The target is xanthine-guanine phosphoribosyltransferase from Escherichia coli.

Target sequence: MSEKYIVTWDMLQIHARKLASRLMPSEQWKGIIAVSRGGLVPGALLARELGIRHVDTVCISSYDHDNQRELKVLKRAEGDGEGFIVIDDLVDTGGTAVAIREMYPKAHFVTIFAKPAGRPLVDDYVVDIPQDTWIEQPWDMGVVFVPPISGR

Starting nanobody, numbered sequentially along the chain: EVQLLESGGGEVQPGGSLRLSCAASGFTVSDYWMSWYRQAPGKQREWVSTILLRGTTNYAESVKGRFTISRDNAKNTLYLQMSSLRAEDTAVYYCAKQNPEDEIYVTEDELFYWGQGTLVTVKP

Folding the sequences together gives this model.
């Protein structure tokens, strides 16, 4: 692991507000579609900043099968994304982003963080992250990493 | 050095058409989200339309299908083509340019550079 980028709750809030300022006028948006799970907290922050009450989700799971990573859409918001902001926390290698673009071709797709491989697939982002850097999100932090209570 | 000069307002009968222009200087219109707002007497300024960097256009529900936002990059000018005008469209119309991206502790009015406005009057 070459680097770790630690994100605090305060940093996330500041980044979300910067992104929201770039999304003004907020009246043009019908709603927000948060990519579950990483986009849920950034999506809630963005919704608050923009005064948007219509918040929906798209749930995509990844899993390994025969040494190939596959994506499964567990549930999605209806439509082609027209008038919607789609928000995720990070665009990395772009697998999820490609799926989002196919499902919501008319959406304005944004993230808080972007790595070089993912940048071409989003309309905007706040923070550049080097490709091989691990991002430690504030919901995963304590004094040390605390695994989810379910263990998965 | 940012300047936005609106023109094209005037009096029109219901059902009529007008084209508003916003001549820009000090920046390139295609590099920023550009918007039209309007303010009727005694009311708060309300959003009308926005054109995004890649040309996507968004409209307030009250004007959708009747108004068209566009830009001419060679003239560095933003337009609002208004048709099927109604009495409730009477307002001062403002052109707005989005401010720089690192402004997180400012009011909504400070997120934009504003023109001086052009009056549109739709007779009752």
């Amino acid at each position: 692991m070459s680097e770790k980028y630690i994100v605090t709750w305060d940093m996330l809030q500041i980044h979300a507000r910067k992104l929201a300022s770039r999304l003004m006028p907020s009246e043009q948006w019908k709603g927000i579609i948060a990519v579950s799970r990483g986009g849920l907290v950034p999506g809630a922050l963005l919704a608050r900043e923009l005064g948007i009450r219509h918040v929906d989700t798209v749930c995509i799971s990844s899993y390994d099968h025969d040494n190939q990573r596959e994506l499964k859409v567990l549930k999605r918001a209806e439509g082609d994304g027209e008038g919607f902001i789609v928000i995720d926390d990070l665009v990395d290698t772009g697998g999820t982003a490609v799926a989002i673009r196919e499902m919501y071709p008319k959406a304005h797709f944004v993230t808080i963080f972007a790595k070089p491989a993912g940048r071409p697939l989003v309309d905007d982002y706040v923070v550049d992250i080097p490709q091989d850097t691990w991002i430690e999100q504030p919901w995963d932090m304590g004094v040390v990493f605390v695994p989810p209570i379910s263990g998965r | 050095e940012v300047q936005l000069l609106e023109s094209g307002g005037g009096e029109v009968q219901p059902g009529g058409s007008l084209r508003l222009s916003c001549a820009a200087s000090g920046f390139t219109v295609s590099d920023y989200w550009m918007s039209w707002y309007r303010q009727a007497p005694g009311k708060q300024r309300e959003w009308v339309s926005t054109i995004l960097l890649r040309g996507t256009t968004n409209y307030a529900e009250s004007v959708k299908g009747r108004f068209t936002i566009s830009r001419d990059n060679a003239k560095n000018t933003l337009y609002l083509q208004m048709s099927s005008l109604r009495a409730e469209d009477t307002a001062v119309y403002y052109c707005a340019k989005q401010n720089p991206e690192d402004e997180i502790y400012v009011t909504e009015d400070e997120l934009f550079y504003w023109g001086q406005g052009t009056l549109v009057t739709v007779k009752p």

All structures and effects on binding are a prediction model's presumably reasonable guesses, and none has been measured.

## Trial 1: Positions 101 and 103

What happens when the binder's CDR3 loop loses two acids, through Glu101 to Tyr and Glu103 to Ser?

Prediction: The variant ranks far lower, and the starting design remains the parent sequence. Glu101 originally rests against the target's Arg22, while Glu103 has no steady partner. Losing negative charge near a basic helix may hurt, but the variant cannot be placed reliably, and neither substitution can be blamed alone.

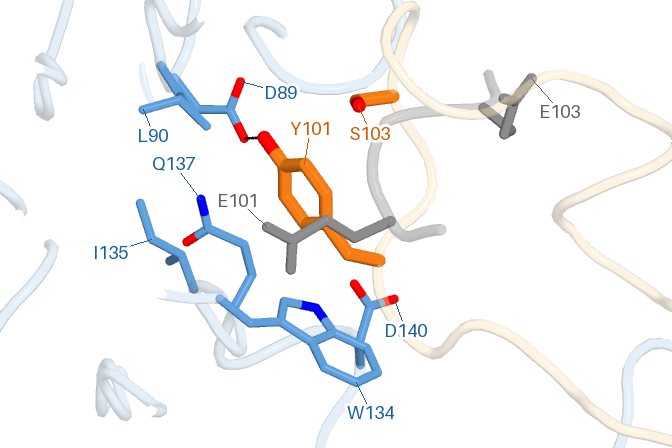
Glu101 to Tyr and Glu103 to Ser, with the old binder overlaid on the new pose, old side chains gray, new ones orange, and target residues including Asp89 and Trp134 blue. Throughout, dashed lines are the polar contacts of just the one model drawn; the text goes by what most predictions agree on, which may be fewer bonds.

## Trial 2: Position 108

How does Glu108 to Phe, also in CDR3, fare?

Prediction: Predicted affinity falls, so Glu108 stays. Both side chains lie against the target's Met24, and phenylalanine removes a like-charge pairing with its Glu27. Elsewhere, binder Asp102 gains a salt bridge to target Arg22, but framework Tyr37 loses target Pro25. The bulky ring may shift the binder enough to outweigh the charge relief.

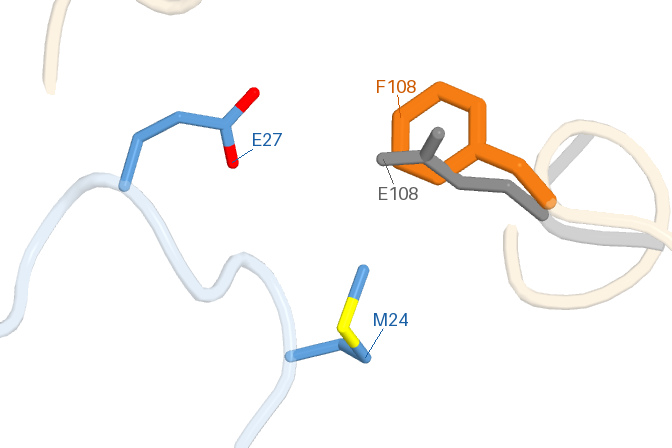
Glu108 to Phe, with target Met24 and Glu27.

## Trial 3: Position 53

Does Leu53 to Arg in CDR2 make a difference?

Prediction: It ranks slightly higher, and Arg53 enters the parent sequence. Leucine has no lasting contact with the target, whereas arginine just reaches the target's Asp123. A weak attraction between opposite charges would fit the small gain.

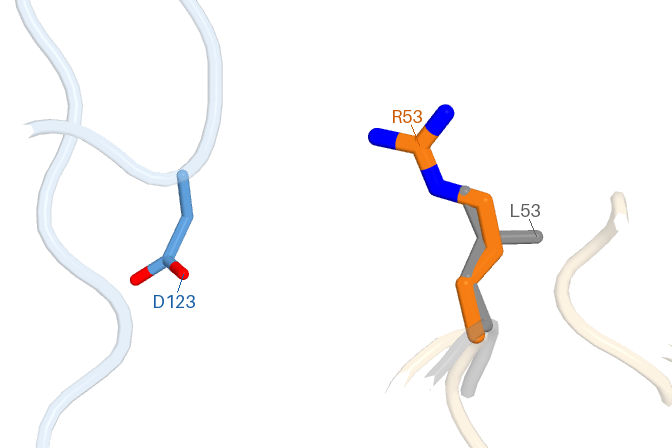
Leu53 to Arg, with target Asp123.

## Trial 4: Positions 100 and 108

What follows from pairing Pro100 to Leu with Glu108 to Ile in CDR3?

Prediction: The pair ranks lower and is set aside. Leu100 settles against target Arg22, which proline only brushes, but Ile108 gives up the glutamate's contact with target Met24. The binder's Tyr37 and Thr50 also lose target Pro25 and Gln28, and these losses may outweigh the gain.

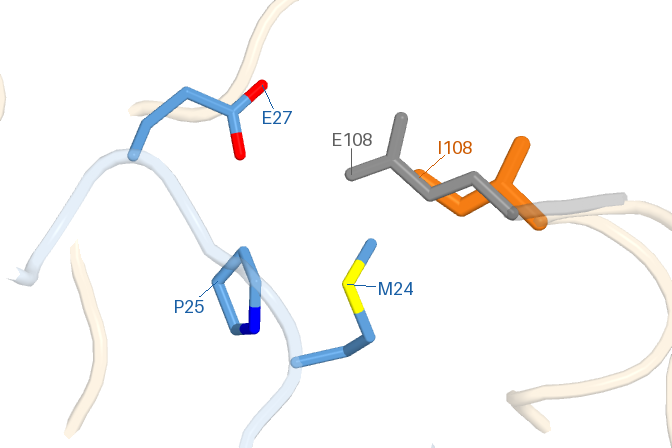
Glu108 to Ile, with target Met24, Pro25 and Glu27.

## Trial 5: Positions 54 and 104

What do Arg54 to Lys in CDR2 and Ile104 to Val in CDR3 do together?

Prediction: Predicted affinity holds about level, and the parent sequence stands. Lysine keeps the salt bridge to target Asp123 and the like charge near target Arg101, suggesting that either base can serve. Val104 sits closer to target Arg17 and Lys18, but binder Gln98 loses its hydrogen bond to the backbone of target Met24.

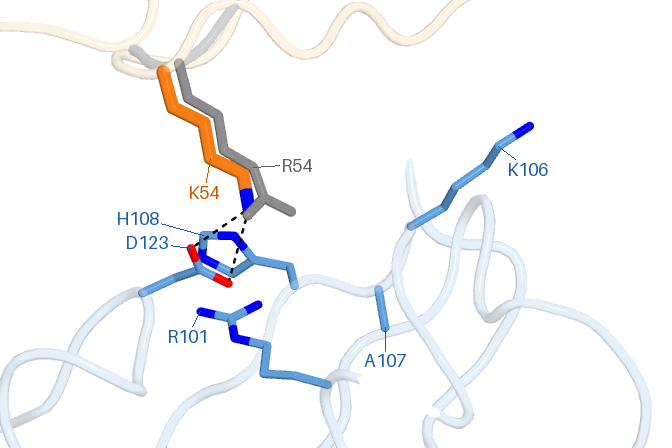
Arg54 to Lys, with target residues including Arg101 and Asp123.

## Trial 6: Positions 111 and 112

How does the end of CDR3 respond to Leu111 to Trp and Phe112 to Tyr?

Prediction: Predicted affinity falls sharply, and neither is kept. In the parent sequence, both residues cover the target's Met24, and Phe112 also meets its Pro25. Larger side chains may crowd this nonpolar patch, though the variant has no dependable pose to confirm that.

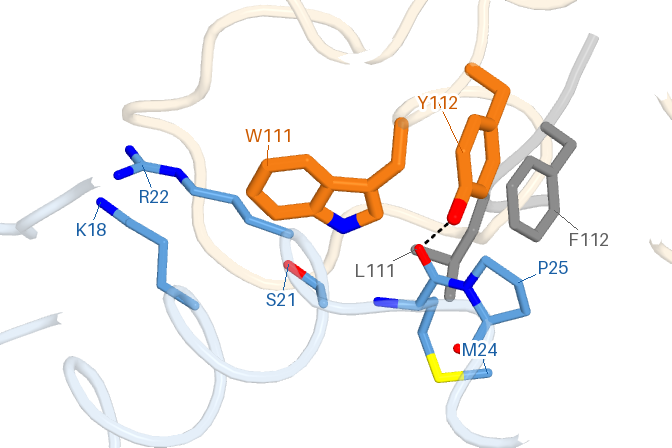
Leu111 to Trp and Phe112 to Tyr, with target residues including Met24 and Pro25.

## Trial 7: Positions 33 and 104

Where does Trp33 to Glu in CDR1, combined with Ile104 to Trp, leave the design?

Prediction: It ranks far lower, so both are dropped. Trp33 spans target Arg22, Leu23, Met24, Trp29 and His108, while Ile104 grazes target Arg17. A charge on that largely nonpolar surface could be costly, as could bulk at 104, but the variant's placement is too uncertain to tell.

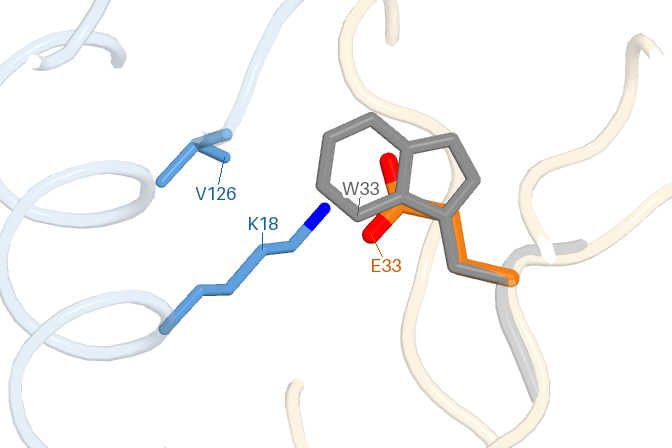
Trp33 to Glu, with the old binder overlaid on the new pose and target Lys18 and Val126 drawn.

## Trial 8: Positions 102 and 104

What if CDR3 takes Asp102 to Trp and Ile104 to Glu?

Prediction: Predicted affinity falls slightly, leaving the parent sequence in place. Trp102 lies along target Arg17, Lys18 and Ser21, where aspartate hardly reaches Lys18. Position 104 trades a faint contact with target Arg17 for one with Ile14. Binder Tyr37 and Thr50 lose their contacts, which may cancel any benefit from the ring.

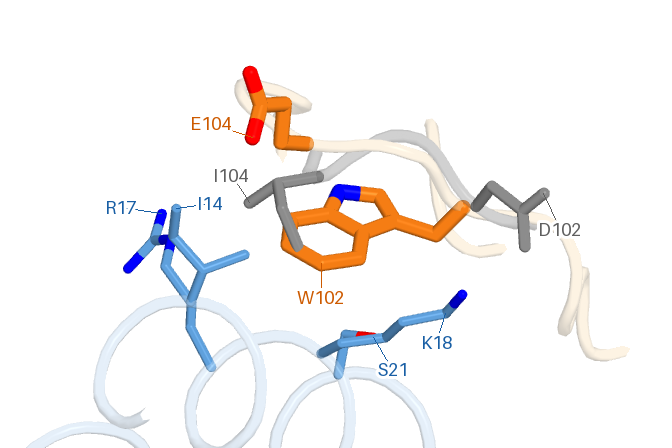
Asp102 to Trp and Ile104 to Glu, with target Ile14, Arg17, Lys18 and Ser21.

## Trial 9: Position 33

What is the effect of Trp33 to Gln?

Prediction: The variant ranks about the same and is not adopted. Tryptophan's broad packing gives way to a hydrogen bond with the backbone of target Met24, and binder Leu52 now meets target His108. These gains may offset the missing ring and other losses, including binder Arg54's salt bridge to target Asp123.

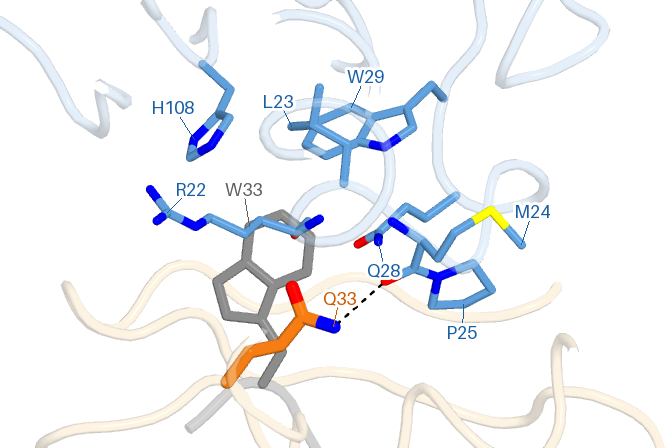
Trp33 to Gln, with target residues including Met24, Trp29 and His108.

## Trial 10: Positions 98 and 112

How do Gln98 to Asp and Phe112 to Val, at opposite ends of CDR3, compare with the parent sequence?

Prediction: Together they rank far lower and are discarded. Gln98 hydrogen-bonds to the target backbone at Arg22 and Met24, and Phe112 covers target Met24 and Pro25. Aspartate lacks glutamine's donor group and valine has less reach than phenylalanine, so either could be responsible. No reliable pose emerges to settle it.

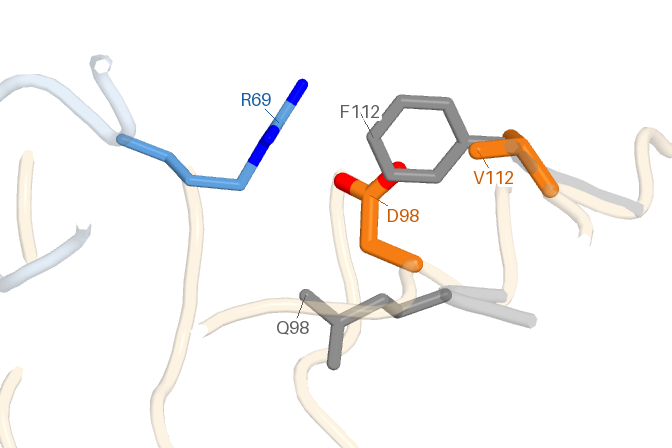
Gln98 to Asp and Phe112 to Val, with the old binder overlaid on the new pose and target Arg69 drawn.

## Trial 11: Positions 33 and 100

What comes of combining Trp33 to Gln with Pro100 to Leu?

Prediction: Predicted affinity rises, and both join the parent sequence. Gln33 again bonds to the backbone of target Met24, and Leu100 turns a glancing contact with target Arg22 into packing. Binder Arg53 gains a hydrogen bond to the backbone of target Asp123, although Gln98 loses its bond to target Met24. Since Gln33 alone is neutral, leucine appears to supply the gain in this setting, despite its showing alongside Ile108 in trial 4.

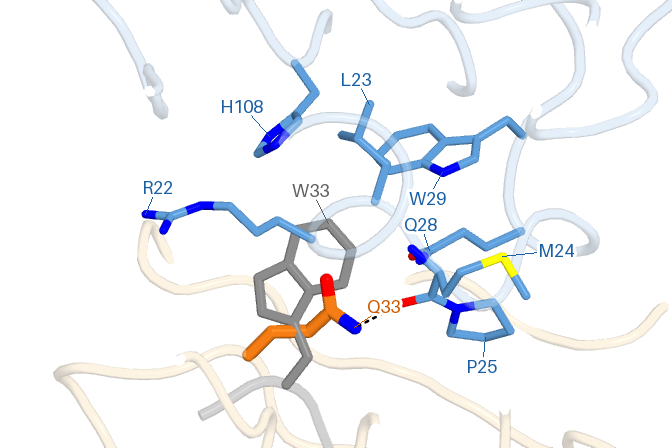
Trp33 to Gln, with target residues including Arg22, Met24 and His108.

## Trial 12: Positions 104 and 112

Do Ile104 to Val and Phe112 to Tyr move the ranking?

Prediction: It stays about level, and neither is carried forward. Val104 fits more closely against target Ile14 and Arg17, and Tyr112 exchanges packing on target Met24 for a hydrogen bond to its backbone. Lost contacts at binder Tyr37 and Thr50 may balance this. Tolerance of tyrosine here points toward Trp111 as the trouble in trial 6, though the backgrounds differ.

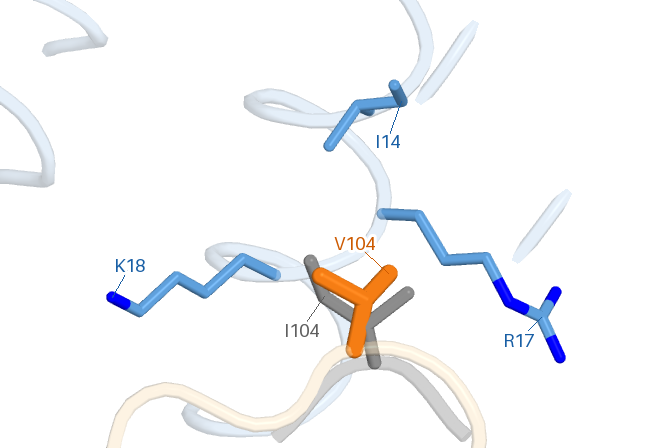
Ile104 to Val, with target Ile14, Arg17 and Lys18.

## Trial 13: Position 103

What does Glu103 to Ser do on its own?

Prediction: Predicted affinity is essentially unchanged, and Glu103 remains. The glutamate now leans on target Lys18, which the shorter serine scarcely reaches, so that contact seems dispensable. This casts suspicion on Tyr101 in trial 1, although the parent sequence has since changed.

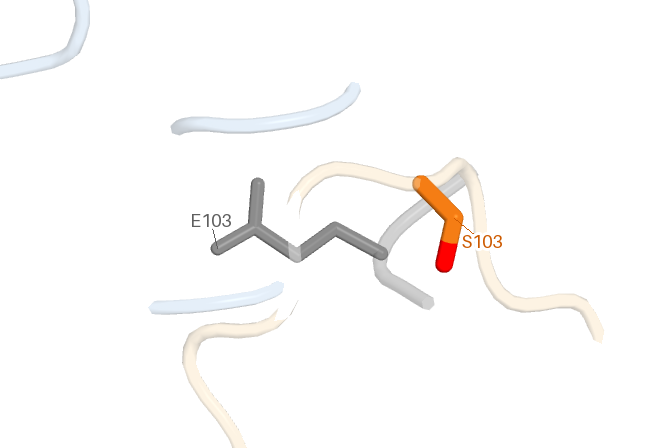
Glu103 to Ser, with the old binder overlaid on the new pose and no target residue near enough to draw.

## Trial 14: Positions 101 and 108

How does the design fare with Glu101 to Thr and Glu108 to Ile?

Prediction: It ranks slightly higher, and both substitutions are kept. Thr101 lightly touches target Lys18, where glutamate has no steady contact. Ile108 maintains packing against target Met24 while removing a negative charge near target Glu27. That relief may help, but Ile108 loses Met24 in trial 4, and neither substitution is tested alone.

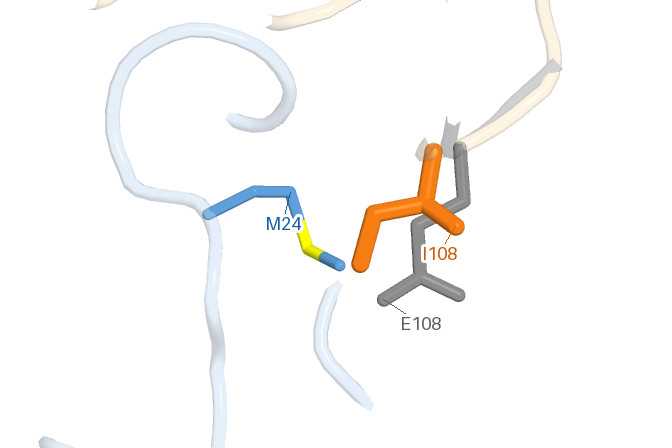
Glu108 to Ile, with target Met24.

## What the predictions favor

The best design overall carries Trp33 to Gln, Leu53 to Arg, Pro100 to Leu, Glu101 to Thr and Glu108 to Ile. It ranks far higher than the start, and its interface is predicted with moderate confidence.

Final sequence: EVQLLESGGGEVQPGGSLRLSCAASGFTVSDYQMSWYRQAPGKQREWVSTILRRGTTNYAESVKGRFTISRDNAKNTLYLQMSSLRAEDTAVYYCAKQNLTDEIYVTIDELFYWGQGTLVTVKP

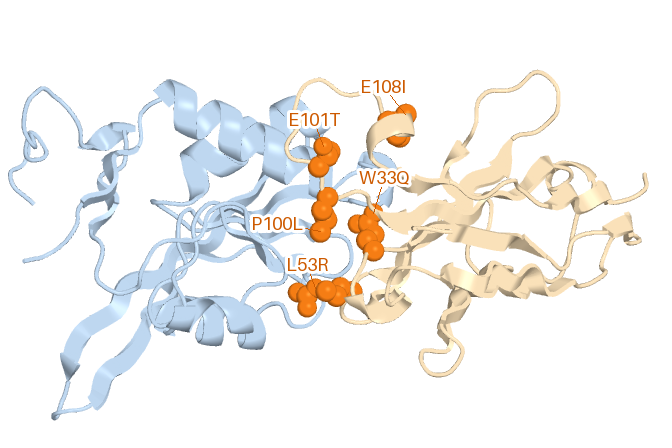
The whole final complex, with the target pale blue, the binder pale orange and side chains that differ from the start as orange spheres.

The predictions favor a binder centered on the target's stretch from Arg22 to Gln28. Nonpolar binder residues at 108, 111 and 112 surround target Met24, while framework Tyr37, Trp47, Thr50 and Asn58 cover target Pro25 and Gln28 between them. Neutral amides at binder positions 33 and 98 bond to the target backbone, and Leu100, paired with Gln33, rests on target Arg22.

At the edges, they favor basic side chains at binder positions 53 and 54 facing target Asp123, and accept isoleucine or valine at 104 against the target helix, where binder Asp102 pairs with target Lys18.

They argue against phenylalanine at binder position 108. Less certainly, because these substitutions come only in pairs, they also disfavor acids at 33 or 98, tyrosine at 101, tryptophan at 104 or 111, and valine at 112.